Changing antibody loops against a RelE/ParE family toxin

A protein surface that mixes oily and charged side chains makes two demands of an antibody. Nonpolar groups need a close fit that excludes water, while polar groups need partners to replace the water they lose. Here that surface belonged to a type II toxin-antitoxin system RelE/ParE family toxin from a Verrucomicrobiae bacterium, and the binder was an antibody Fv. All structures and effects on binding came from computation rather than experiment.

Target sequence: MSFKVEFLAGAAGDLLSIYREISDFLDAHAEAFSTRLDRRLSQLSRFPELGPPFSERFRRLVLGKFPYAIFYSISGDRIFIHGIFQLQINPLLIKTRLKS

Starting heavy and light chains: VH: EVQLVESGPALVKPTQTLTLTCSFSGFSIDEPLVSVSWIRQPPGKALEWLALIMLVGSSDYITYSSSLKTRLTISKDTSKSQVVLTMTNMDPVDTATYYCARSRYFYSISGRSFDLWGRGTLVTVSS VL: QPVLTQPPSASGTPGQRVTISCSGSSSNSGIFGLSWYQQVPGTAPKLLIYGSNKRPSGVPDRFSGSKSATSASLAISGLQSEDEADYYCAAFGISGGLYAVFGGGTKLTVL

Modelled complex:
Amino acid sequence: MSFKVEFLAGAAGDLLSIYREISDFLDAHAEAFSTRLDRRLSQLSRFPELGPPFSERFRRLVLGKFPYAIFYSISGDRIFIHGIFQLQINPLLIKTRLKS
Amino acid sequence: EVQLVESGPALVKPTQTLTLTCSFSGFSIDEPLVSVSWIRQPPGKALEWLALIMLVGSSDYITYSSSLKTRLTISKDTSKSQVVLTMTNMDPVDTATYYCARSRYFYSISGRSFDLWGRGTLVTVSS
Amino acid sequence: QPVLTQPPSASGTPGQRVTISCSGSSSNSGIFGLSWYQQVPGTAPKLLIYGSNKRPSGVPDRFSGSKSATSASLAISGLQSEDEADYYCAAFGISGGLYAVFGGGTKLTVL
């Protein structure tokens, strides 16, 4: 059974910012990031609890090969992507962003 | 029913400003990962992307074709389900069918595509 | 800006398999997947292939897409007379912002 993965507006913004930063450095990295992200989202669709708990409502899945993690929630058969943040970001800032 | 419809003048004189409206239904431009683009096609020639607009966070995210950006302005009115393109200083070489089209991601950010197109509106630029 | 290059024309007879290529001016210049569009003269383009090789609902499985290190291809097997149309590849990229680019188009004639 596959869960439907949906990006929320904040996560869509995170993606565009990440792509711009990576592409400003080296265009080939943007394609590699997209490939890695696609793989992790596919795994998440099949194994929704793959990312360990981050808080009461949210889970965190490390991307691998890139210093980012996916922050998401599970509701029914849907997975909502709330944000994509750098691994070393202050967790309090993540929690502020996820309150909305 | 999900659709987009272009509207605007069929004839514009050189140097005038073109204003085109894309009216859509069955989706919101403020949905995550949804954008609306304008694309034109001169008679017998290839498709050319002009501009896109989408919501990112709480602000409009807008990009333009690099060769035409000084002449283009795109905006949206979510409550009216409309996207508007303005193109200044029209010239006979700008004669084309103008399309609006939706793009969105599905399961993959590399899968973005123009999955919904309007029927297009022909704009002729002539004296 | 990247340029997507397609042959200007292609042809085949009913029942044959035809391929249409799409290549960039430089591979992997921040381009995200490829999509293919069919345009019957006088009509708007229609999405055939997204993500280089995926078909949206309602597109026959005789249309397929592939990507190699140097190019992408649209293949049409079991060619039919209604396949006579213009075909465009397109890609999104990110360089100074999100943008799209179309190939020059390929006119397919069914003999």

Numbering runs sequentially along each chain, and binder residues are labelled heavy or light.

The first step was heavy p.Val56Ile/p.Ser110Phe, in CDR-H2 and CDR-H3. Relative to the starting design, it made the predicted interaction weaker. Both swaps added nonpolar bulk, but neither design could be placed reliably on the target, so no contact explained the loss. The starting design was kept.

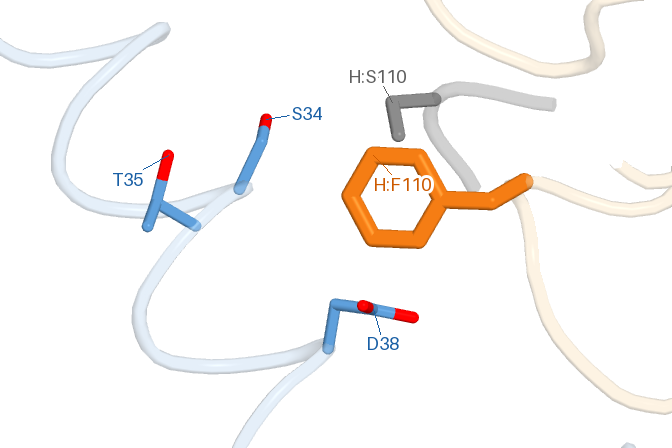
Heavy p.Ser110Phe with target Ser34, Thr35 and Asp38; close-ups show the old side chain in gray, the new in orange and target residues in blue. These views use one predicted model apiece and draw its polar contacts as dashes; the discussion ignores those that don't recur across predictions.

Next, light p.Ile31Ala/p.Ser95Lys was expected to strengthen the complex, and this became the best design so far. A credible binding arrangement now emerged. Light Ala31 in CDR-L1 rested against target Ala30, with a backbone hydrogen bond to target Ser34, while light Lys95 in CDR-L3 only grazed target Ser23 and Asp27. The smaller alanine may have let its loop approach the helix, although neither swap was tested alone.

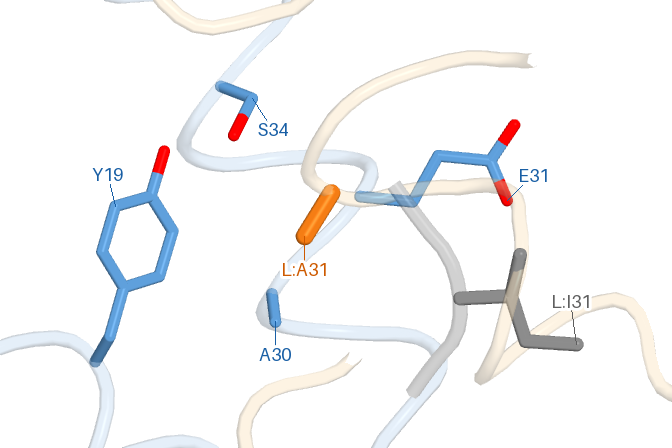
Light p.Ile31Ala with target Tyr19, Ala30, Glu31 and Ser34, the old binder laid onto the new pose.

Between the best design so far and its light p.Ser27Pro/p.Phe32Gly variant, the former was by far the better predicted binder. In CDR-L1, light Ser27 had made no lasting contact, but light Phe32 had leaned on target Tyr19. Glycine removed that ring and proline restricted the backbone, either of which could have left the variant's placement uncertain.

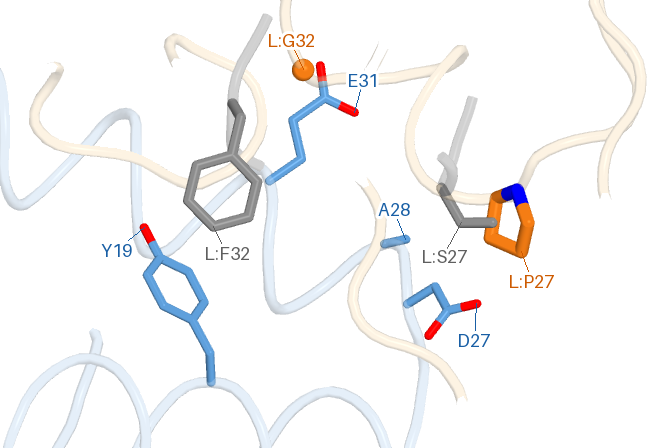
Light p.Ser27Pro/p.Phe32Gly with target Tyr19, Asp27, Ala28 and Glu31, the variant laid onto the earlier pose.

With heavy p.Leu33Tyr and light p.Phe32Val installed, the binder was predicted to be greatly inferior. Heavy Leu33 in CDR-H1 had nestled against target Phe7 and Ala12. Tyrosine brought bulk and a hydroxyl to that nonpolar patch, while valine shortened the side chain facing target Tyr19. Either could have spoiled the fit.

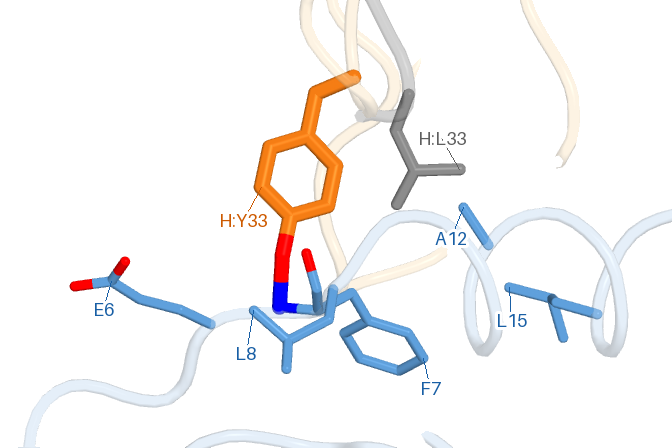
Heavy p.Leu33Tyr with target Glu6, Phe7, Leu8, Ala12 and Leu15.

Relative to the best design so far, heavy p.Pro32Glu/p.Tyr61Phe weakened the modelled interaction. Heavy Pro32 in CDR-H1 had lain against target Leu8 and Ala9, and heavy Tyr61 in CDR-H2 against target Arg20. The variant had no dependable placement. A charge beside nonpolar residues was a plausible cost, though the lost tyrosine hydroxyl may also have mattered.

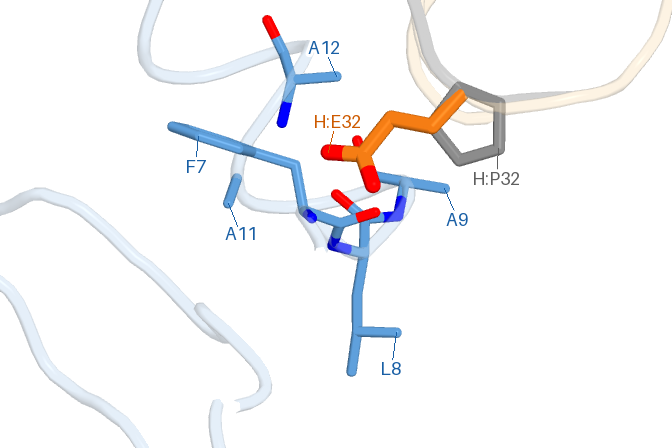
Heavy p.Pro32Glu with target Phe7, Leu8, Ala9, Ala11 and Ala12, the variant laid onto the earlier pose.

Heavy p.Ser110Gly with light p.Ser27Asp was expected to weaken the complex. Heavy Ser110 had formed a hydrogen bond to target Asp38, which glycine has no side chain to make. Light Asp27 also added negative charge to a loop facing acidic target residues. Both were possible causes, but the variant's contacts could not be resolved.

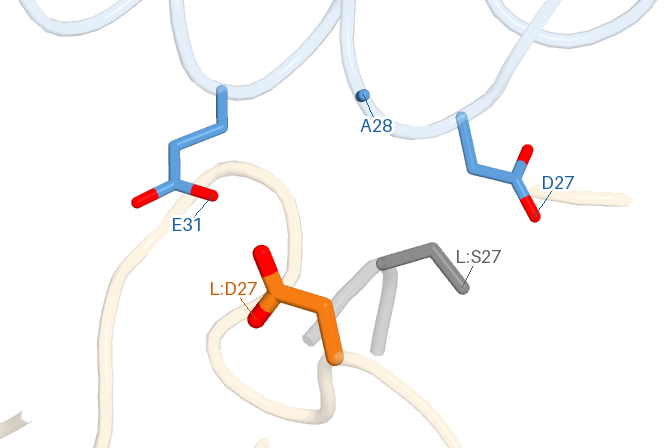
Light p.Ser27Asp with target Asp27, Ala28 and Glu31, the variant laid onto the earlier pose.

Of the best design so far and the variant with heavy p.Leu33Ile and light p.Ala31Arg, the prediction strongly favored the former. Isoleucine stayed nonpolar but moved the branch point, perhaps fitting target Phe7 and Ala12 less well. Arginine may have crowded the spot where alanine had met target Ala30 and Ser34.

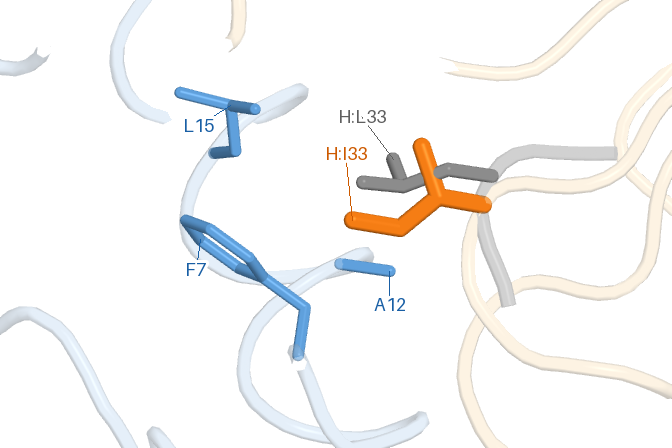
Heavy p.Leu33Ile with target Phe7, Ala12 and Leu15.

With heavy p.Leu33Phe and light p.Ala31Ser in place, the computed result was an inferior binder, again without a trustworthy orientation. Phenylalanine offered target Phe7 and Ala12 a rigid ring, and serine put a hydroxyl by target Ala30. This suggested that keeping one side chain oily and the other small was not enough.

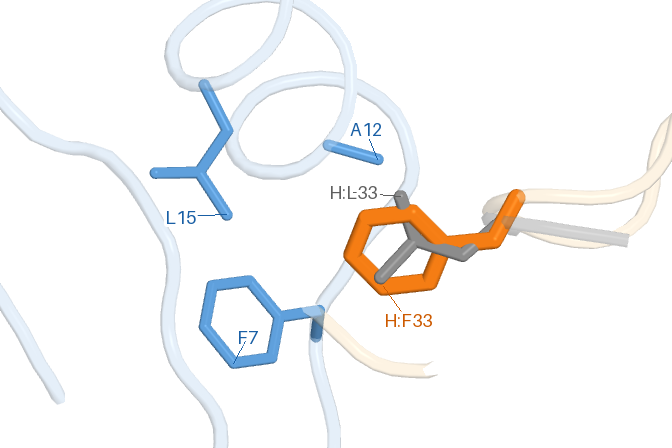
Heavy p.Leu33Phe with target Phe7, Ala12 and Leu15.

Against the best design so far, heavy p.Tyr105Asn with light p.Phe32Tyr made the predicted interaction much weaker. Heavy Tyr105 in CDR-H3 had shown no persistent target contact, and the light swap merely added a hydroxyl to the ring beside target Tyr19. The contacts did not explain so large a loss.

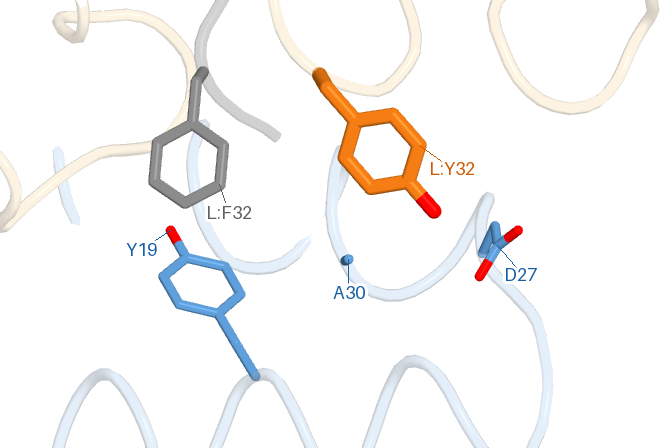
Light p.Phe32Tyr with target Tyr19, Asp27 and Ala30, the variant laid onto the earlier pose.

Heavy p.Pro32Ala with light p.Phe32Gly was expected to loosen the complex. The swaps trimmed the side chains that had met target Leu8 and Ala9 on one side and Tyr19 on the other, probably reducing buried nonpolar surface. Why this cost less than the earlier pair containing light Gly32 was unclear.

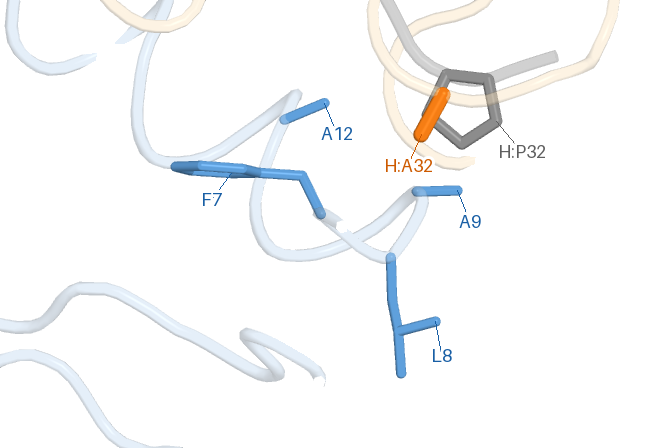
Heavy p.Pro32Ala with target Phe7, Leu8, Ala9 and Ala12.

Between the best design so far and its heavy p.Ser58Asp/p.Gly111Asn variant, the better predicted binder was the former. Neither original residue, in CDR-H2 and CDR-H3 respectively, had touched the target consistently. Contacts thus offered no explanation, although replacing a glycine can change the shapes a loop adopts.

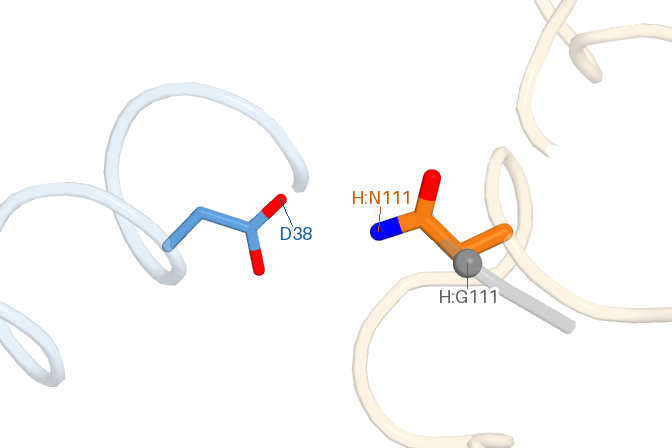
Heavy p.Gly111Asn with target Asp38.

With light p.Phe32Gln installed alone, the binder was predicted to be far inferior, and its placement became unreliable. This single swap isolated the position. A flexible, polar amide was presumably a poor substitute for the nonpolar ring against target Tyr19.

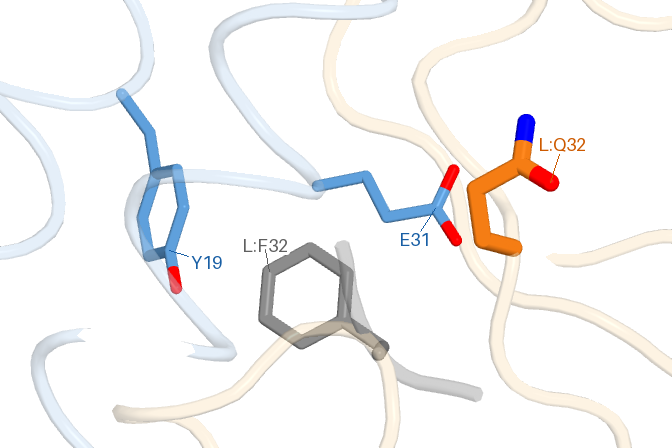
Light p.Phe32Gln with target Tyr19 and Glu31, the variant laid onto the earlier pose.

Relative to the best design so far, heavy p.Pro32Trp/p.Met54Phe greatly weakened the modelled interaction. Tryptophan replaced the compact ring by target Leu8 and Ala9, and phenylalanine replaced a flexible CDR-H2 methionine that had just brushed target Leu16. Either large ring may have been hard to accommodate.

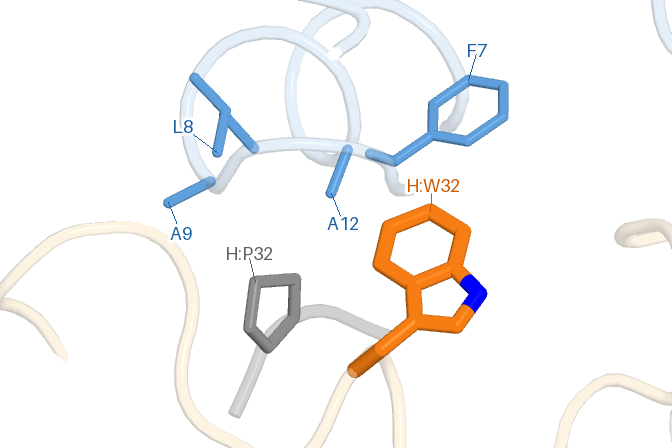
Heavy p.Pro32Trp with target Phe7, Leu8, Ala9 and Ala12.

Heavy p.Tyr107Ile/p.Ser110Arg, both in CDR-H3, was expected to strengthen the complex, and became the best design so far. Heavy position 107 made no regular contact before or after. Where heavy Ser110 had bonded only to target Asp38, arginine formed a salt bridge with target Glu31, lay along Ser34 and Thr35, and hydrogen-bonded to Thr35, with a backbone hydrogen bond to Asp38. Its reach and positive charge seemed to suit this acidic helix, though the isoleucine may have contributed indirectly.

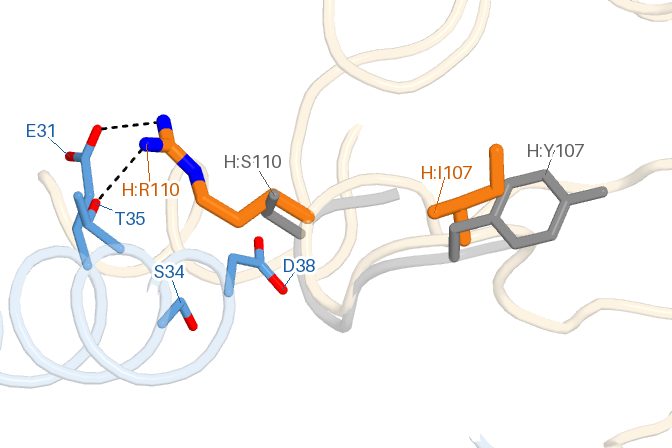
Heavy p.Tyr107Ile/p.Ser110Arg with target Glu31, Ser34, Thr35 and Asp38.

Of that design and its light p.Gly30Asn variant, the variant was by far the better predicted binder, and it was carried forward. Glycine in CDR-L1 had scarcely reached target Glu31, whereas asparagine settled against it. The gain belonged to this swap alone, and may have come from filling a gap with a neutral polar group or from steadying the loop.

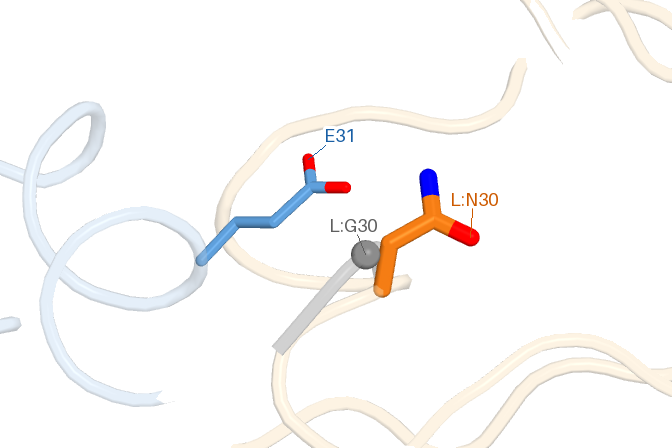
Light p.Gly30Asn with target Glu31.

With light p.Ala31Gln/p.Ile94Lys added, the binder was predicted to be much inferior and could no longer be positioned reliably. Glutamine lengthened the side chain by target Ala30 and Ser34, while lysine put a charge where light Ile94 in CDR-L3 had pressed against target Tyr19. Crowding or lost nonpolar contact could each have been responsible.

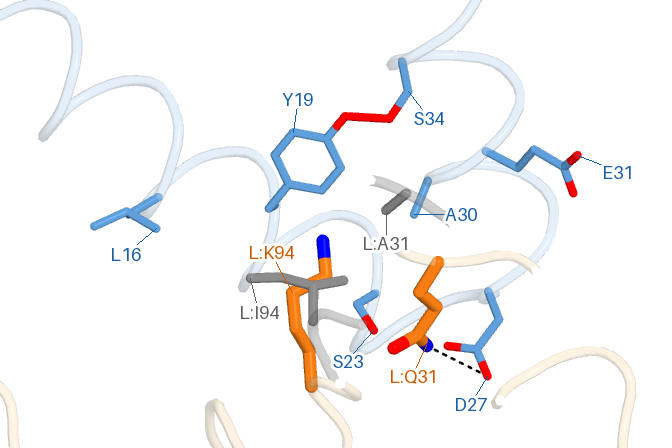
Light p.Ala31Gln/p.Ile94Lys with target Leu16, Tyr19, Ser23, Asp27, Ala30, Glu31 and Ser34.

The best design overall combined heavy p.Tyr107Ile/p.Ser110Arg with light p.Gly30Asn/p.Ile31Ala/p.Ser95Lys. It had a confidently modelled interface and was predicted to bind far better than the start.

Final heavy and light chains: VH: EVQLVESGPALVKPTQTLTLTCSFSGFSIDEPLVSVSWIRQPPGKALEWLALIMLVGSSDYITYSSSLKTRLTISKDTSKSQVVLTMTNMDPVDTATYYCARSRYFISIRGRSFDLWGRGTLVTVSS VL: QPVLTQPPSASGTPGQRVTISCSGSSSNSNAFGLSWYQQVPGTAPKLLIYGSNKRPSGVPDRFSGSKSATSASLAISGLQSEDEADYYCAAFGIKGGLYAVFGGGTKLTVL

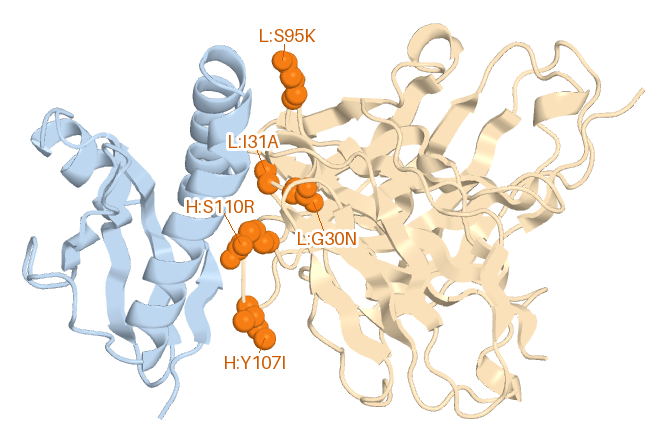
The final complex, with the target pale blue, the binder pale orange and side chains that differ from the start as orange spheres.

For this target, the predictions favored well-fitted nonpolar side chains over the hydrophobic surface. In the final model, heavy Pro32, Leu33, Tyr105 and Ile109 gathered around target Phe7, heavy Met54, Val56 and Tyr61 covered target Leu16, and light Phe32 and Ile94 met target Tyr19.

Along the acidic stretch, they favored hydrogen-bonding and basic groups. Light Ser27 bonded to the target backbone, light Asn28 bonded to target Asp27, and light Asn30 rested on target Glu31, whose salt bridge in the final model was with light framework Lys67. Heavy Arg110 kept its bonds to target Thr35 and Asp38, and a small light Ala31 sat against target Ala30.

The predictions argued most directly against replacing light Phe32. With less certainty, because those swaps came in pairs, they also disfavored reshaping heavy Pro32 or Leu33, enlarging light Ala31, putting charge on the nonpolar contacts, and adding acid opposite the target's own.